User: The target is the THUMP domain of a probable tRNA sulfurtransferase from Staphylococcus epidermidis, and the binder is a nanobody.

Target: NEIIQRLSKVYGIKSISPVIKIDKNEEKINQSAIQLSHDFEKGSTFKVDVKRVDKSFRLDTYELQRQVGGAILKENNNITVNVKNPDYEIKIEVRMDAIYIYEKV

Starting nanobody: QVQLQESGGGLVQAGGSLRLSCAASGITIAGDFVAWYRQTPGKQRERIAIILSEDDIAYVDSVKGRFTISRDDAKNTMYLQMNSLIPEDTAVYYCNLIVLRDGEWENFWGRGTQVTVSS

Where is the site?

Advisor: It spans a target helix, including Y62, Q65, R66, G70, L73 and K74, and the following loop, including N77, T80, V81 and V83. The nanobody meets it with its CDRs and framework residues such as R47. Numbering is sequential along each chain, not an antibody scheme. All structures and outcomes here are computed, and none has been checked experimentally. Each candidate edits the best nanobody so far, the incumbent, and is compared with it.

User: What does L52Q do? In CDR2, L52 lies against target G70 and K74, and its backbone hydrogen-bonds to target R66.

Advisor: Predicted binding is reduced. Q52 only grazes R66 and loses leucine's other contacts. A polar amide probably suits the flat helix surface at G70 less well.

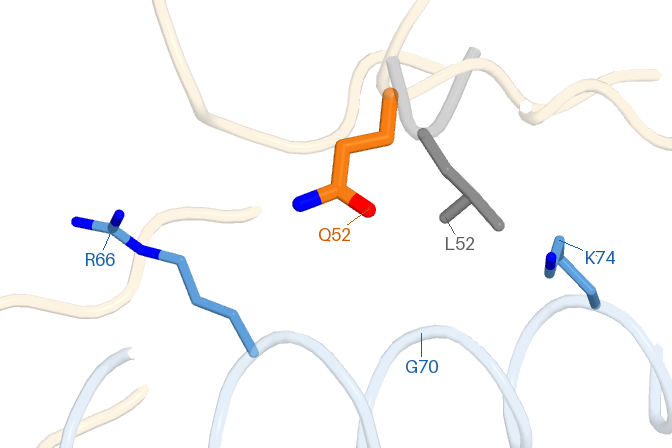
L52Q beside target R66, G70 and K74, with the old side chain gray, the new one orange and target residues blue. Throughout, dashed lines are the polar contacts of just the one model drawn; only those that persist from model to model count as bonds in the text.

User: And F33V/D56S/A58L/L100W? F33 in CDR1 covers target R66, G70 and L73. D56 forms a salt bridge with target K74, which A58 also touches. L100 in CDR3 meets target Y62, Q65 and R66.

Advisor: This is computed to be strongly unfavorable, with no reliable binding mode. Losing the ring and the salt bridge could both matter, as could the added bulk, but their effects cannot be separated.

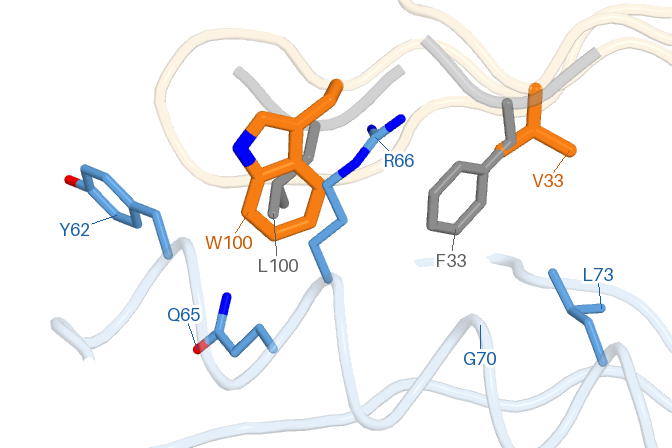
L100W and F33V with target Y62, Q65, R66, G70 and L73.

User: What about I50Y, where CDR2's isoleucine just brushes target L73?

Advisor: Predicted binding is sharply reduced, and the complex cannot be modelled with confidence. Light contact need not mean spare room: tyrosine may be too large here.

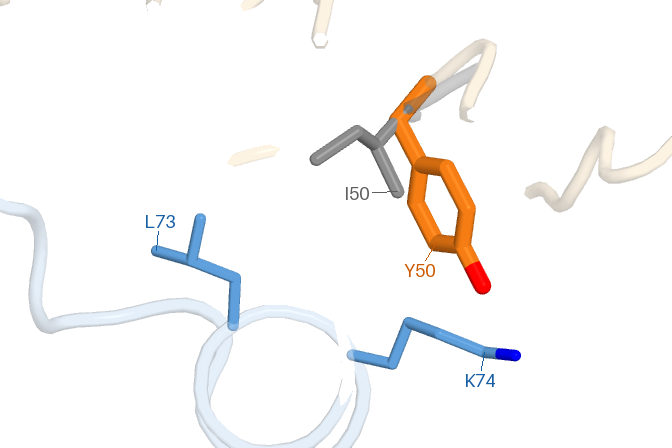
I50Y near target L73 and K74.

User: How does L100I fare, given leucine's contacts with target Y62, Q65 and R66?

Advisor: It is predicted to be neutral. I100 keeps only R66, suggesting that the other contacts add little.

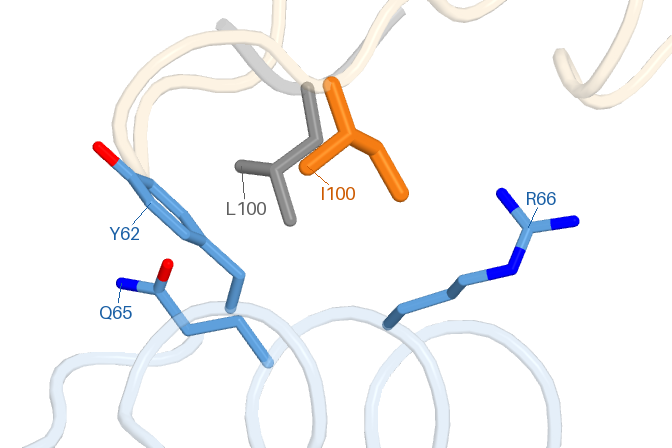
L100I with target Y62, Q65 and R66.

User: A58H enlarges a CDR2 residue resting against target K74. What happens?

Advisor: Predicted binding is unchanged. Histidine still touches K74, so there seems to be room for it. Binder R47 and N107 gain hydrogen bonds to the target loop, without evident benefit.

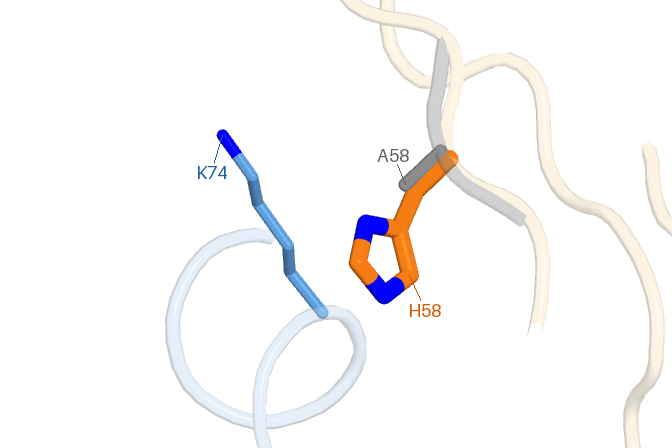
A58H beside target K74.

User: And N107I? This CDR3 asparagine hydrogen-bonds to the backbone of target V81.

Advisor: It is expected neither to help nor to hurt. Isoleucine sits against V81, perhaps replacing the hydrogen bond with nonpolar contact. The starting design remains the incumbent.

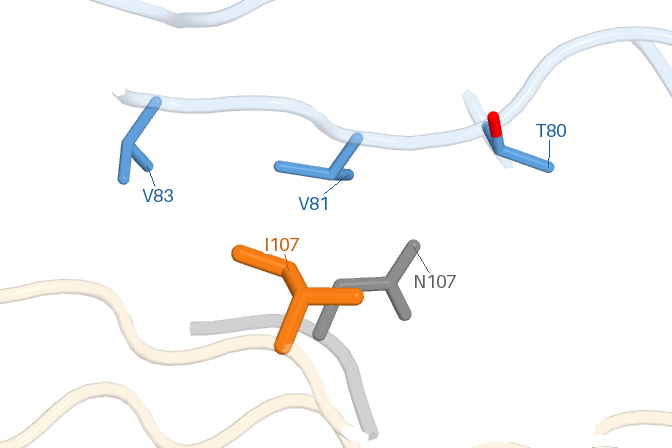
N107I with target T80, V81 and V83.

User: What of I98L/R101Q/G103R in CDR3? I98 skims target L73 and V81, R101 has no stable contact, and G103's backbone hydrogen-bonds to target Q65.

Advisor: This is a better predicted binder and becomes the incumbent. L98 settles against V81, and binder R47 gains a hydrogen bond to the target's I79 backbone. Neither Q101 nor R103 holds a contact. Leucine's shape may fit better, though no edit is isolated.

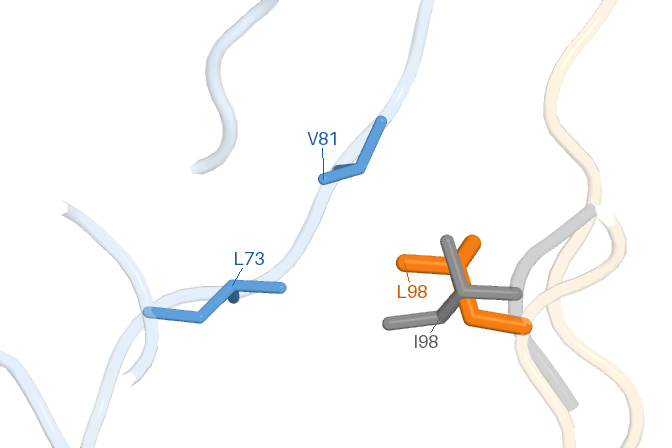
I98L with target L73 and V81.

User: What does E54D/L98I/R103G give? L98 touches target V81, while E54 in CDR2 and R103 have no lasting partner.

Advisor: The combination is predicted to be deleterious. I98 merely brushes target L73, T80 and V81, G103 grazes Q65, and D54 stays uninvolved. That fits a preference for leucine at 98, without proving it.

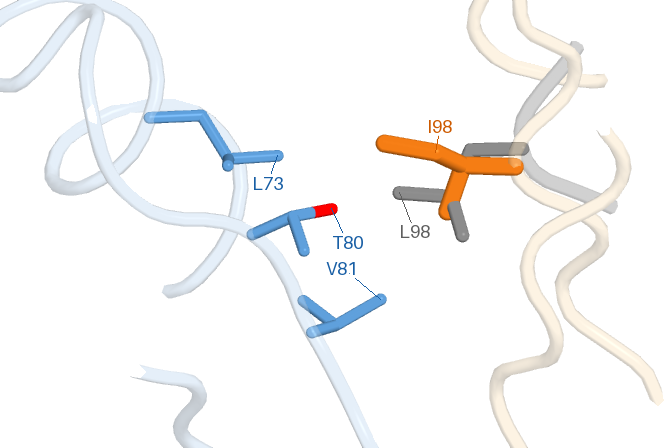
L98I with target L73, T80 and V81.

User: How about D32E/A58H/V99E/L100I? A58 touches target K74 and L100 touches R66. D32 in CDR1 and V99 in CDR3 make no consistent contact.

Advisor: Predicted binding is improved, and these edits carry forward. H58 now also hydrogen-bonds to K74's backbone, I100 keeps R66, and binder N107 gains a bond to target T80. The glutamates find no steady partner. A58H and L100I were each neutral earlier, so the gain may depend on the combination or on the glutamates acting indirectly.

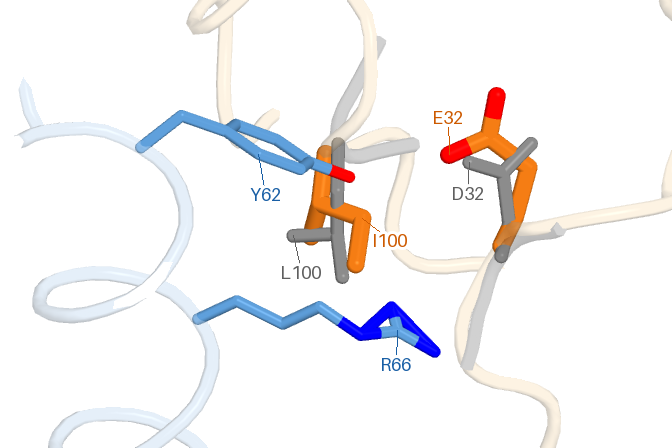
L100I and D32E with target Y62 and R66.

User: And Q101V, where the glutamine only grazes target Y62?

Advisor: Predicted binding is unchanged, so the incumbent stays. Valine touches Y62 just as lightly, suggesting a peripheral position.

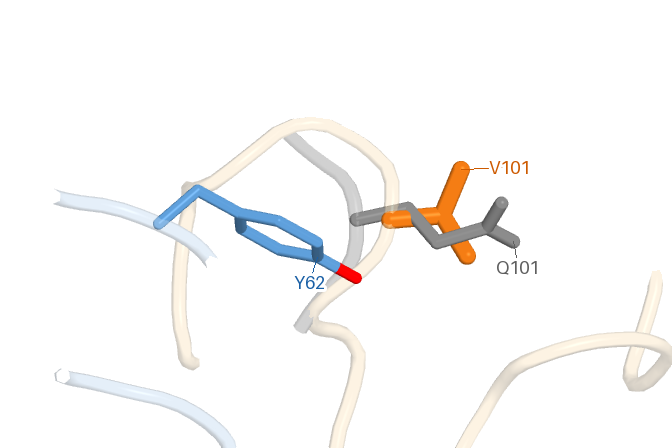
Q101V near target Y62.

User: What follows from S53N/L98P/N107S? S53 in CDR2 has no regular contact, L98 meets target V81, and N107 hydrogen-bonds to target T80 and V81's backbone.

Advisor: It is a poorer predicted binder. P98 touches target L73 instead, while N53 and S107 hold nothing. Binder F33 and R47 lose L73, although Y37 gains loop contacts. Proline may distort the base of CDR3, and serine may be too short to reach the target.

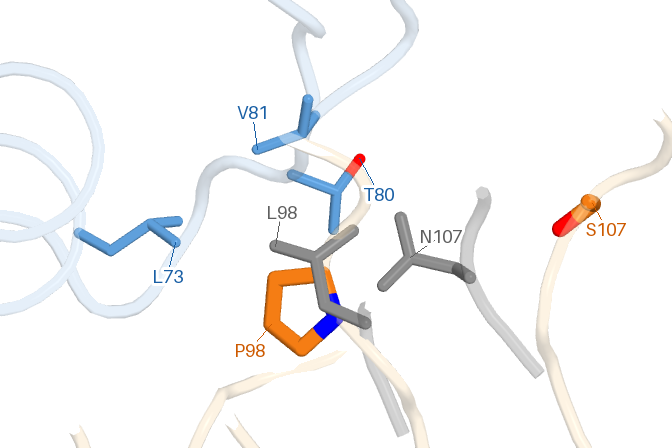
L98P and N107S with target L73, T80 and V81.

User: And L98S/R103K/N107D? L98 and N107 have those same partners, and R103 now leans on target Y62.

Advisor: This is expected to hurt considerably. S98 loses contact, K103 only skims target V83, and D107 keeps the V81 bond but not the one to T80. Removing nonpolar cover and introducing a charge beside V81 may both be costly.

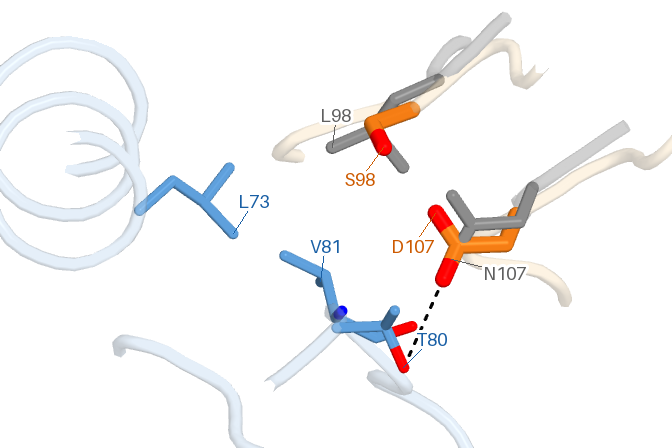
N107D and L98S with target L73, T80 and V81.

User: E32D/I100L/Q101R/R103G restores starting residues. E32 has no steady partner, I100 meets target R66, Q101 grazes target Y62 and R103 rests on it. What is the result?

Advisor: It is predicted to be neutral, and the incumbent stays. L100 keeps R66, G103 brushes target Y62 and Q65, and D32 and R101 have no stable contact. By inference, the retained H58, L98 and E99 are likelier sources of the earlier gains.

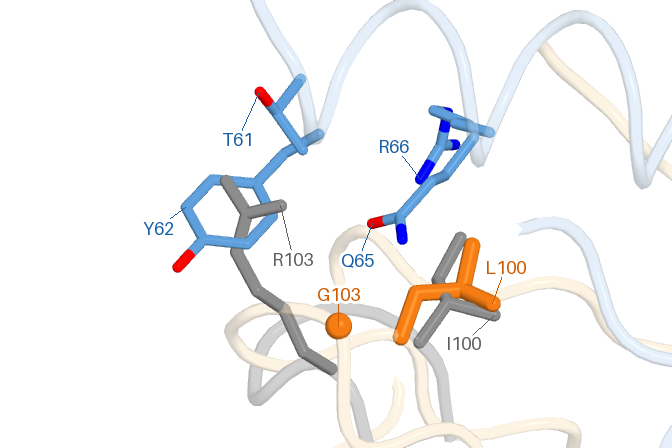
R103G and I100L with target T61, Y62, Q65 and R66.

User: What about I50N/L52Q/D56E in CDR2? I50 now sits against target L73, L52 engages target R66, G70 and K74, and D56 pairs with K74.

Advisor: Predicted binding is greatly reduced, with no dependable pose. L52Q was already unfavorable alone, and asparagine probably strips more nonpolar surface from the helix contact. Whether glutamate could preserve the salt bridge is unresolved.

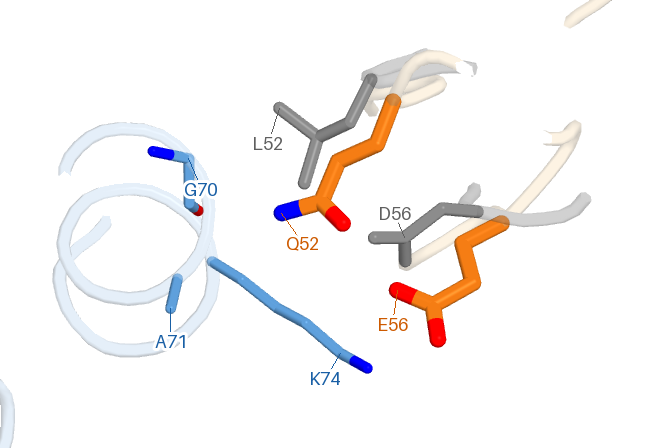
L52Q and D56E with target G70, A71 and K74.

User: And I50W/D56Q/I100W/E104Y? I50 touches target L73, D56 pairs with K74, I100 meets R66, and E104 in CDR3 skims target V83 and K84.

Advisor: This is a much poorer predicted binder, and its placement is uncertain. Tryptophan at 50 may crowd the interface, as tyrosine seemed to, but the lost charge at 56 and the other large rings could contribute.

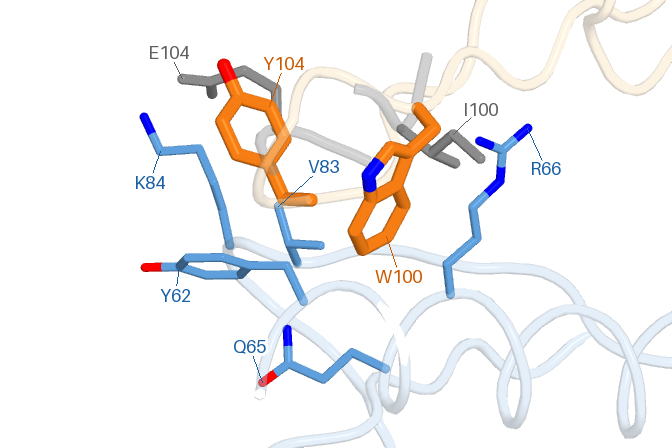
I100W and E104Y with target Y62, Q65, R66, V83 and K84.

User: What does W105F do? This CDR3 tryptophan spans target Q65, R66, V81 and V83.

Advisor: It is computed to be unfavorable. Phenylalanine keeps Q65, V81 and V83 but trades R66 for Y62, and binder N107 loses its bond to target T80. The larger indole probably bridges helix and loop better.

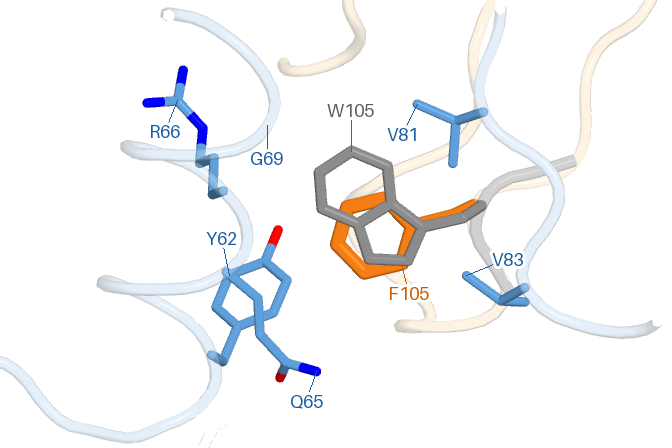
W105F with target Y62, Q65, R66, G69, V81 and V83.

User: How does F33D/L52H/H58R/L98R fare? F33 and L52 cover the helix around target G70, H58 bonds to target K74's backbone, and L98 meets target V81.

Advisor: It is predicted to be severely deleterious, leaving no trustworthy pose. Polar or charged groups replace nonpolar contacts, and R58 might be repelled by K74, though no single cause is established.

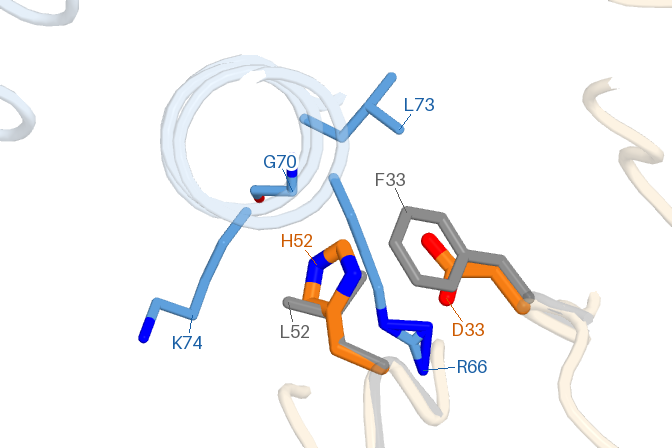
L52H and F33D, laid onto the incumbent's pose, with target R66, G70, L73 and K74.

User: And D102N, at a CDR3 position with no stable target contact?

Advisor: Predicted binding is improved, making this the incumbent. N102 has no steady partner either, so contacts do not explain the gain. Removing the charge might affect the loop's conformation.

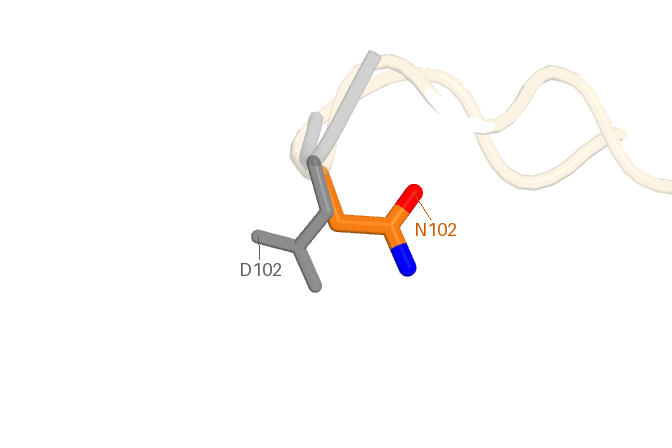
D102N, with no target residue close enough to be drawn.

User: Which design is best overall?

Advisor: The one carrying D32E/A58H/I98L/V99E/L100I/R101Q/D102N/G103R. It is a far better predicted binder than the start, with a confidently modelled interface.

Its sequence: QVQLQESGGGLVQAGGSLRLSCAASGITIAGEFVAWYRQTPGKQRERIAIILSEDDIHYVDSVKGRFTISRDDAKNTMYLQMNSLIPEDTAVYYCNLLEIQNREWENFWGRGTQVTVSS

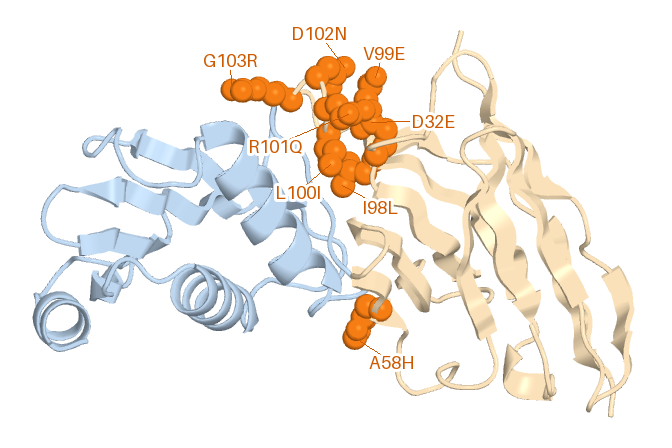
The whole final complex, with the target pale blue, the binder pale orange and side chains differing from the start as orange spheres.

User: What does this target want from a binder?

Advisor: The predictions favor nonpolar cover over the target helix at G70 and L73, supplied by binder F33, I50 and L52, and a tryptophan at 105 reaching from the helix to target V81 and V83. Target K74 is met by the acidic D56 and by H58, while framework R47 hydrogen-bonds along the target's backbone. F33 and D56 change only in combinations, and R47 never does, so their importance is inferred.

Beside target V81, the predictions favor leucine at binder position 98, with asparagine at 107, where isoleucine is also tolerated in the starting design. Position 100 accepts leucine or isoleucine, 101 and 103 appear permissive, and 102 favors asparagine over aspartate.

They argue against tyrosine at 50, glutamine at 52 and phenylalanine at 105. Less certainly, since the evidence comes from combined edits, they disfavor tryptophan at 50 or 100, losing the charge at 56, and polar or charged residues at 33, 50 or 98.